Minibinder mutants against an aminotransferase class I/classII domain-containing protein

Target sequence: MEHPEITERTVEKYKRRLSILVETLNSLGFNAKMPGGSFFLFVGIPKGIKGGRRFANGEEFSQFLITEMLISTVPWDDVGHYVRFSATFAAKGEEEEARIMQEIKARLSSVEFEF

Starting binder sequence: DKEARILLKQFKRLAKVLKEKYGNDDVDELLEIIESSKSSPEEIREAIDILIEYAQKNGFIVLWFFPQ

A model of the two together, with the target as the first chain:
Amino acid sequence: MEHPEITERTVEKYKRRLSILVETLNSLGFNAKMPGGSFFLFVGIPKGIKGGRRFANGEEFSQFLITEMLISTVPWDDVGHYVRFSATFAAKGEEEEARIMQEIKARLSSVEFEF
Amino acid sequence: DKEARILLKQFKRLAKVLKEKYGNDDVDELLEIIESSKSSPEEIREAIDILIEYAQKNGFIVLWFFPQ
């Protein structure tokens, strides 16, 4: 994804979004790590929702996110079971970006994941 | 290209959810554009933009979008 036209301002924006995503996911029990050279964040999936639905793989967790939380991610089941979050989403300025980040946190917080 | 195949797969998933949950028949036309070998890159990009706009109007957060 490295492209010569990407500006330093754009790189800083995506790194800020990644940092917020990592912090949010870790506050919920995910073991997220800041990526070193990518604008995509891969996280291992939870086993399920406490007292509820189980997820066998990234495909099932990703389907849960899109159908129940309206959050579209990319399943990644090649080695282990992961989903990919992209920091490159569209947002008009920092206010909309903050709203989107707050909404991601609110939706993911509406259930208790079990790991 | 692997990223292009990933985006196409996620486009189809989002389109299916929109169709099933919200009855948006315009999604079938977008799928035809994306899957046709005759579509120009501009037509494919427009179809993706339209789908994302529909999804966002229905409250979706789309986290596989490529940079703008």

The site combined a helical face of the target (Glu59 to Thr67), neighbouring strands and loops (Leu70 to Asp78, Arg84 to Ala90), and a helix carrying Ile104 and Arg107. The 68-residue binder laid its first helix across target Ile66, Val74 and Trp76, while its C-terminal loop made backbone hydrogen bonds with target Leu70, Ser72 and Ser86.

All structures and effects here were computed, and none was measured. Each mutant was compared with the parent sequence, the best binder up to that point.

Mutant 1. K2E/L63H gave weaker predicted binding. In the binder's first helix, Glu2 lost the contact with target Trp76 and the salt bridge to target Asp78, whose charge it now shared. In the binder's loop, His63 still reached target Phe85 and Phe89 but left Ile71 and Ile104. A polar ring probably suited this hydrophobic pocket poorly.

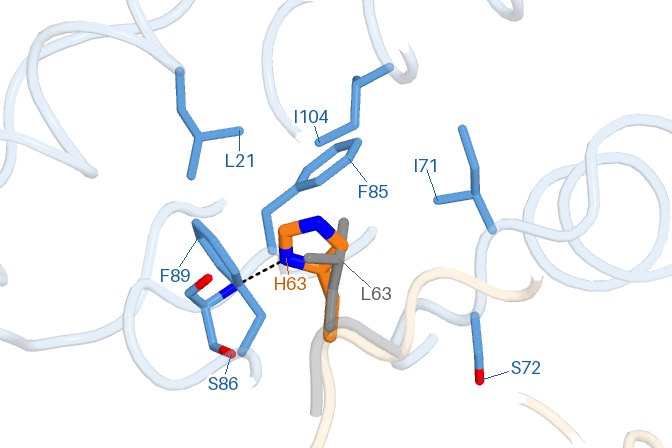
L63H beside target Ile71, Phe85, Phe89 and Ile104, with the old side chain gray, the new one orange and target residues blue. Dashes in these pictures mark polar contacts in a single prediction; a bond that most other predictions lack is treated as absent in the text.

Mutant 2. With K21I/F60K, predicted affinity was much lower. Binder Ile21 lost the lysine's contact with target Thr67. Binder Phe60 had covered target Ile66 and Leu70, whereas Lys60 reached only Leu70, and the pose shifted. Putting a charge on this nonpolar patch may have been costly.

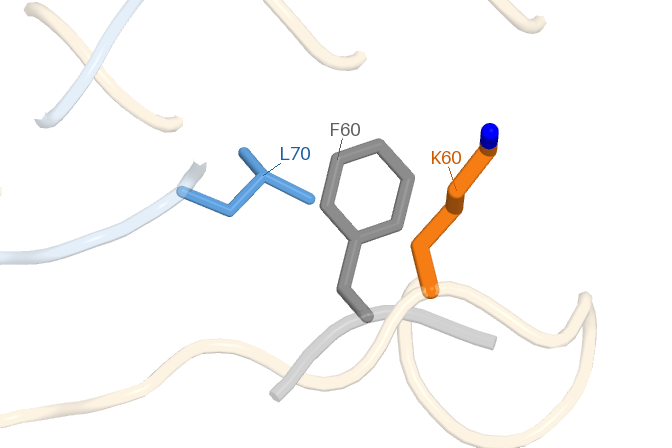
F60K near target Leu70, with the old binder superimposed on the new pose.

Mutant 3. The modelled interaction got much weaker with E3Q/K21V. Neutral Gln3 in the binder only grazed target Arg84, formerly a salt-bridge partner. The short binder Val21 had no steady contact with target Thr67, and binder Val17 came off target Ile66. Both ends of the first helix thus lost contacts.

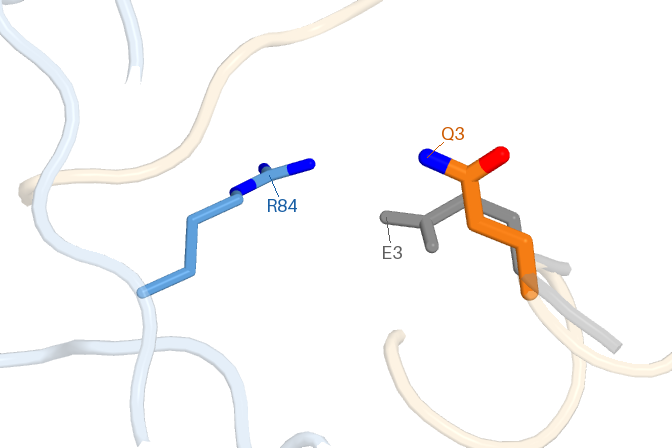
E3Q near target Arg84, with the old binder superimposed on the new pose.

Mutant 4. R13K/I48A had higher predicted affinity and became the parent sequence. Binder Lys13 kept the salt bridge to target Glu59 and traded contacts with target Ser62 and Gln63 for packing on Ile66, which suited its aliphatic stem. Binder Lys21 gained a hydrogen bond to the backbone of target Thr67. Position 48, in the binder's third helix, had no steady target contact either way, though an indirect effect remained possible.

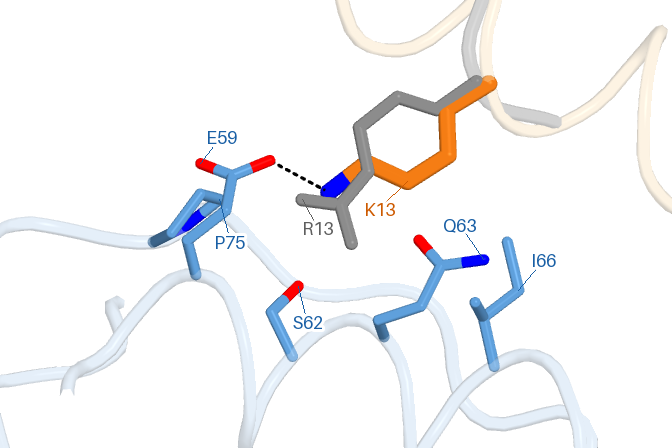
R13K among target Glu59, Ser62, Gln63 and Ile66.

Mutant 5. Predicted binding was weaker for Q56P/W64I. Binder Ile64 still lay against target Ser72, Thr73 and Val74, but lacked the tryptophan's hydrogen bond to Ser72. Binder Gln56 had only brushed target Ala90, although proline, which has no backbone NH, may have disturbed the third helix.

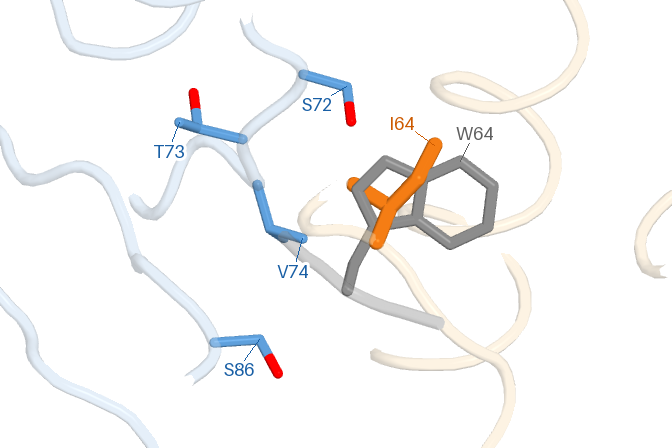
W64I beside target Ser72, Thr73 and Val74.

Mutant 6. E3L/L63M lowered predicted affinity. Binder Leu3 could not form the salt bridge to target Arg84. Binder Met63 stayed in the hydrophobic pocket and reached target Leu21, but lost the backbone hydrogen bond with target Ser86. The added reach apparently did not offset these polar losses.

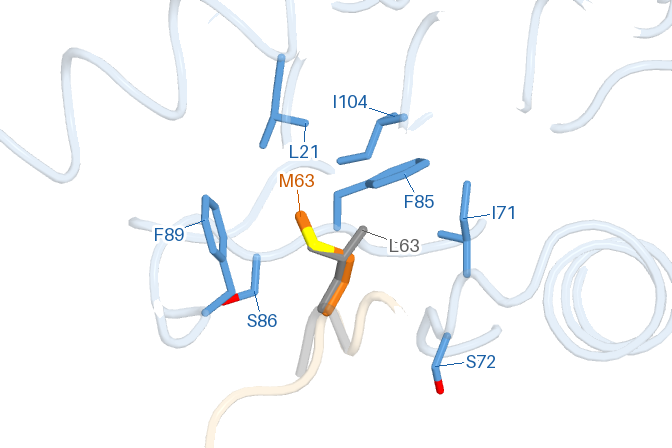
L63M among target Leu21, Phe85, Ser86, Phe89 and Ile104.

Mutant 7. For F60K/L63M, predicted binding was much weaker. No reliable pose emerged, so new contacts could not be assigned. Methionine at binder position 63 had been compatible with a pose in mutant 6, which cast suspicion on removing binder Phe60 from target Ile66 and Leu70.

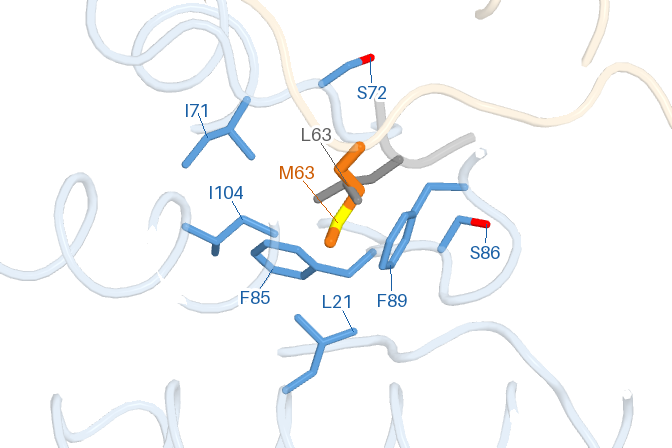
L63M with target Leu21, Ile71, Phe85, Phe89 and Ile104.

Mutant 8. Q10L/W64Q made the modelled interaction much weaker. In the binder's first helix, Leu10 lost the glutamine's packing on target Val74. Binder Gln64 made backbone hydrogen bonds to target Ser86 and Thr88 but abandoned the Ser72 to Val74 surface that the broad indole had covered. Binder Lys9 also lost its salt bridge to target Glu59.

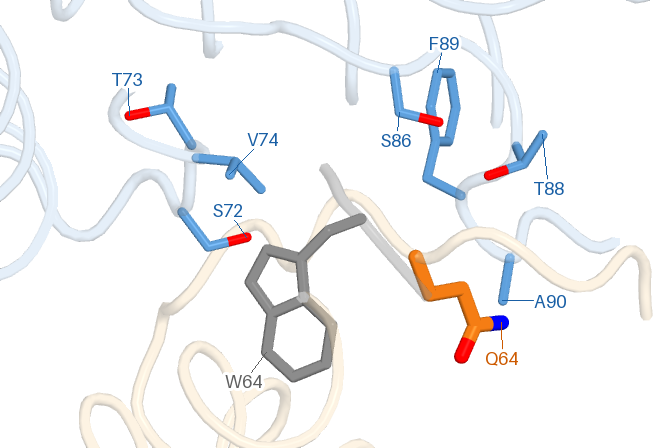
W64Q with target Ser72, Thr73, Val74, Ser86 and Thr88.

Mutant 9. Predicted affinity fell sharply with K13S/I61Y. Binder Ser13 hydrogen-bonded to target Gln63, but gave up the Glu59 salt bridge and Ile66 packing. In the binder's loop, Tyr61 kept its backbone bonds and added target Ile100, while binder Phe65 and Phe66 lost contacts with target Thr88. The larger ring may have nudged the loop.

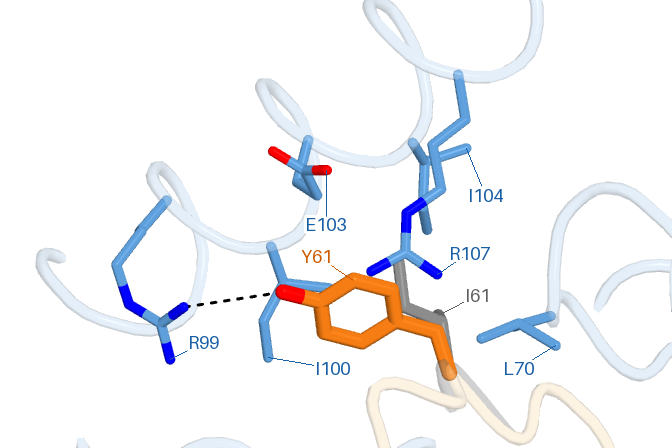
I61Y beside target Leu70, Ile100, Glu103, Ile104 and Arg107.

Mutant 10. K2R/F66Y left predicted binding about the same, and the parent sequence was kept. Binder Arg2 reproduced the lysine's contacts with target Trp76 and Asp78, as befitted another long, positive side chain. Near the binder's C-terminus, Tyr66 stayed on target Thr88 and exchanged target Phe40 for Tyr14.

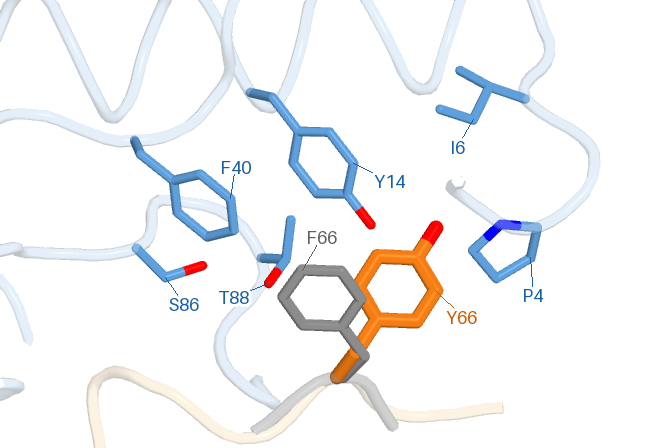
F66Y near target Tyr14, Phe40 and Thr88.

Mutant 11. The modelled interaction got weaker with W64S/F66Y. Binder Ser64 still hydrogen-bonded to target Ser72 but no longer reached Val74, and binder Tyr66 left target Thr88. Since F66Y had been tolerated in mutant 10, the loss of the tryptophan's bulk was the likelier cause.

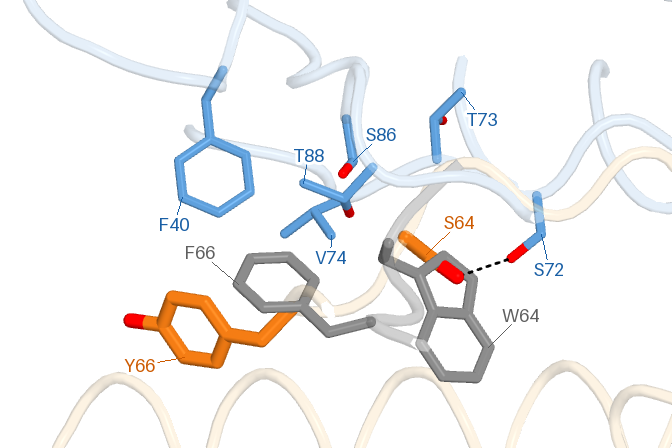
W64S and F66Y with target Phe40, Ser72, Thr73, Val74 and Thr88.

Mutant 12. W64I/P67N had much lower predicted affinity. Binder Ile64 again lacked the hydrogen bond to target Ser72. Binder Pro67 had rested on target Phe89 and Ala90, whereas the polar, more flexible Asn67 merely grazed target Phe40. The larger drop than in mutant 5 suggested that proline helped seat the tail.

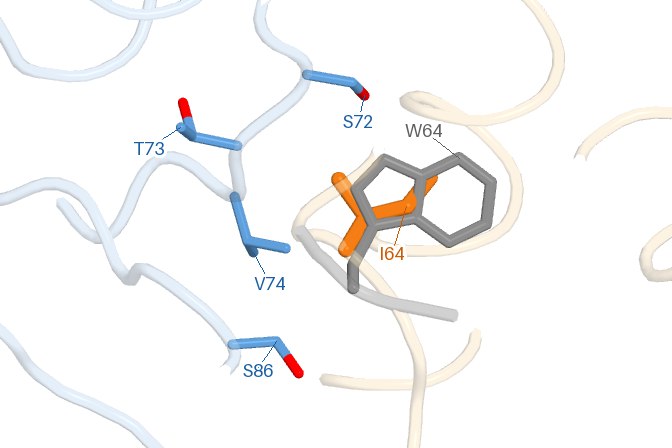
W64I against target Ser72, Thr73 and Val74.

Mutant 13. With Q10W/I61K, predicted binding was far weaker. The complex could not be modelled with confidence. Binder Lys61 would have brought a positive charge close to target Ile104 and Arg107, and binder Trp10 might have crowded target Val74, but neither explanation could be checked.

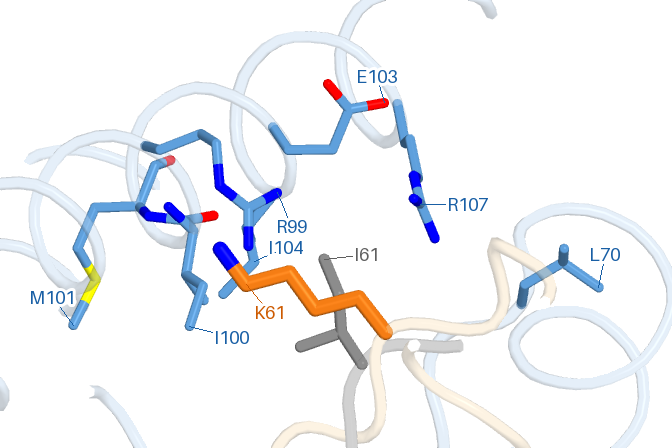
I61K near target Ile100, Glu103, Ile104 and Arg107, with the mutant superimposed on the earlier design's pose.

Mutant 14. E3F/V17L weakened the modelled interaction greatly. Binder Phe3 lay on target Trp76 and Arg84 without the salt bridge. The larger binder Leu17 touched target Thr67 as well as Ile66, but binder Lys21 lost its hydrogen bond to Thr67. Binder Ile6 and Gln10 moved from target Val74 to Pro75, suggesting a slightly displaced helix.

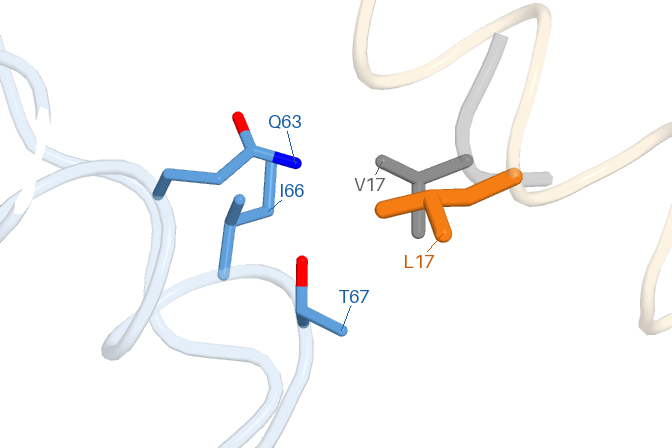
V17L beside target Gln63, Ile66 and Thr67.

Mutant 15. Predicted affinity was lower for K13R/F66Y. The restored binder Arg13 kept target Glu59 and Ile66 and added a hydrogen bond to Ser62, while binder Tyr66 hardly touched target Thr88. With mutants 4 and 10, this pointed to a preference for lysine at position 13, though its contacts did not explain why.

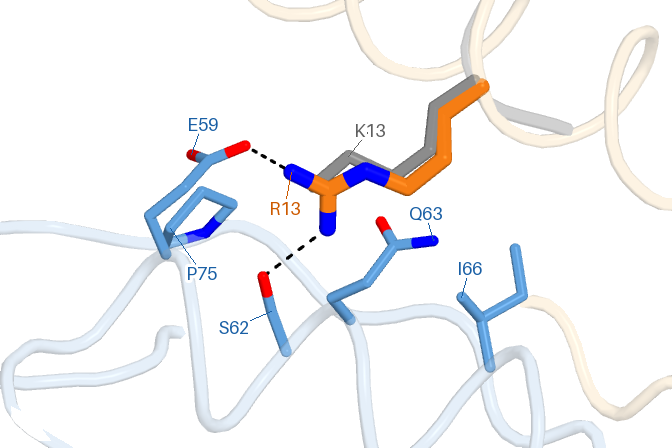
K13R among target Glu59, Ser62, Gln63 and Ile66.

Mutant 16. V17T/I61L gave much weaker predicted binding. The more polar binder Thr17 moved from target Ile66 to Thr67. Binder Leu61 kept the isoleucine's contacts and added target Ile71 and Ile100, but binder Phe65 lost its backbone bond to target Thr88. These changes hardly explained so large a drop, although isoleucine's β-branch may have favored an extended loop.

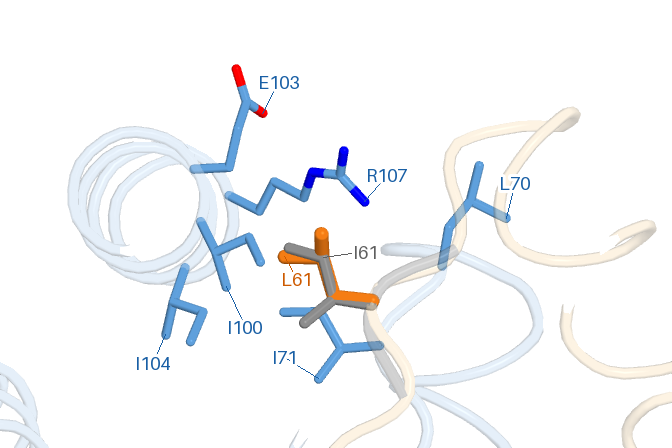
I61L among target Leu70, Ile71, Ile100, Glu103, Ile104 and Arg107.

Mutant 17. The modelled interaction got far weaker with K2Y/L63Y. Binder Tyr2 kept target Trp76 but lost the Asp78 salt bridge. Binder Tyr63 touched only target Ser86, giving up the pocket contacts and the backbone pairing with Ser72 and Ser86. The hydrophobic pocket probably could not accommodate its hydroxyl.

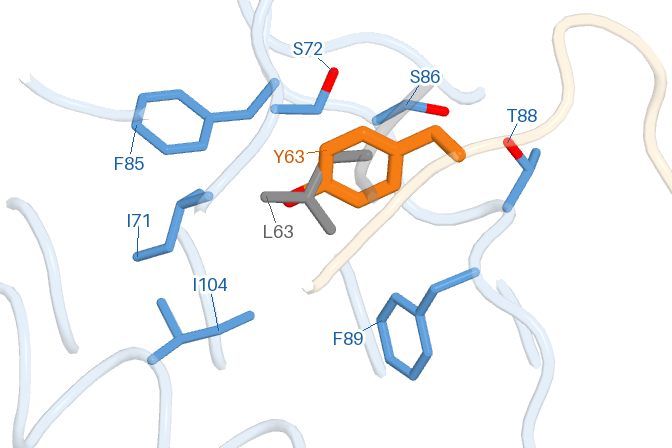
L63Y with target Ser72, Phe85, Ser86, Phe89 and Ile104.

Mutant 18. A4L/L63F raised predicted affinity and became the parent sequence. Binder Phe63 kept the backbone pairing with target Ser72 and Ser86 and the packing on Phe85, Phe89 and Ile104, and also reached target Leu21 and Ile71. A larger, wholly nonpolar ring plausibly filled the pocket better. Position 4, in the binder's first helix, had no steady target contact before or after, but its share was not isolated.

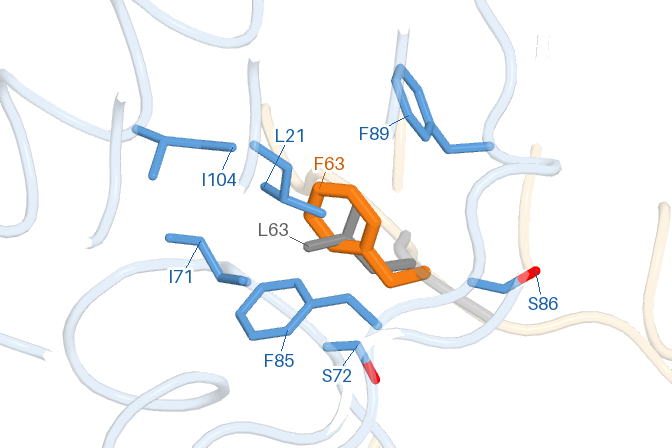
L63F among target Leu21, Ile71, Phe85, Phe89 and Ile104.

Mutant 19. For I6K/E29P, predicted affinity was essentially unchanged, and the parent sequence stayed. Binder Lys6 kept target Trp76 and added packing on Val74 and a salt bridge to Asp78. Position 29 made no steady target contact, but a proline in the binder's second helix might have offset any gain.

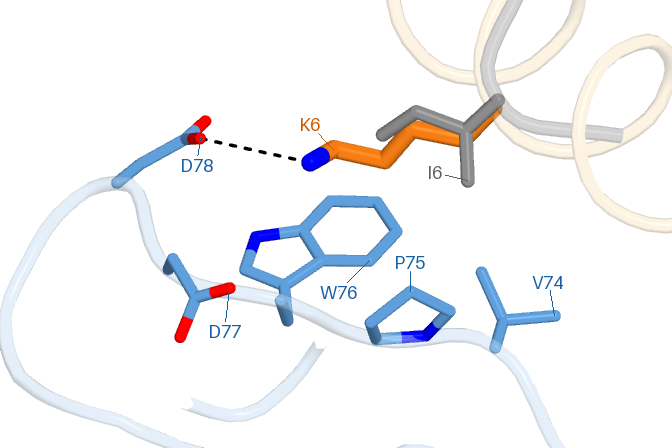
I6K beside target Val74, Trp76 and Asp78.

The best design was mutant 18, carrying A4L/R13K/I48A/L63F. Its predicted binding was much stronger than the starting binder's, and its interface was modelled with confidence.

Final binder sequence: DKELRILLKQFKKLAKVLKEKYGNDDVDELLEIIESSKSSPEEIREAADILIEYAQKNGFIVFWFFPQ

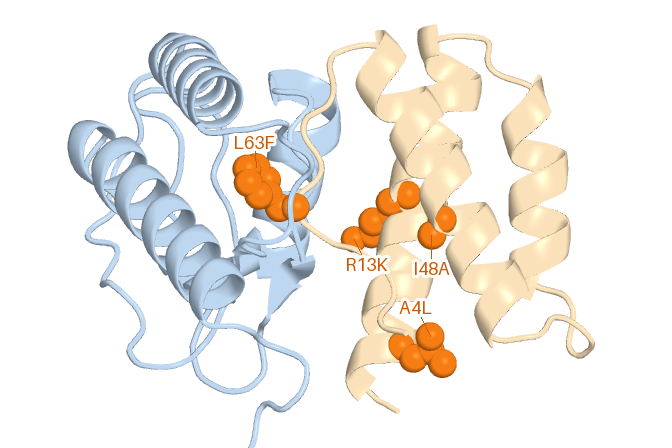
The final complex, with the target pale blue, the binder pale orange and the side chains that differ from the start as orange spheres.

Because mutations came in pairs, preferences at single positions were inferences. In the binder's loop, the predictions favored backbone pairing with target Leu70, Ser72 and Ser86, supported by hydrophobic side chains: Phe60 over target Ile66 and Leu70, Ile61 against the helix carrying target Ile100 and Arg107, and Phe63 in the pocket around target Phe85, Phe89 and Ile104. They also favored binder Trp64, which both covered the surface by target Val74 and hydrogen-bonded to Ser72, and retention of binder Pro67.

Along the binder's first helix, the predictions favored complementary charges: lysine or arginine at position 2 for target Asp78, Glu3 for target Arg84, and Lys13 for target Glu59. Binder Val17 suited target Ile66, and Gln10 and Lys21 were best left in place. The predictions argued against lysine at binder positions 60 and 61, polar rings at 63, smaller residues at 64, and trading the helix's salt bridges for hydrophobic contact.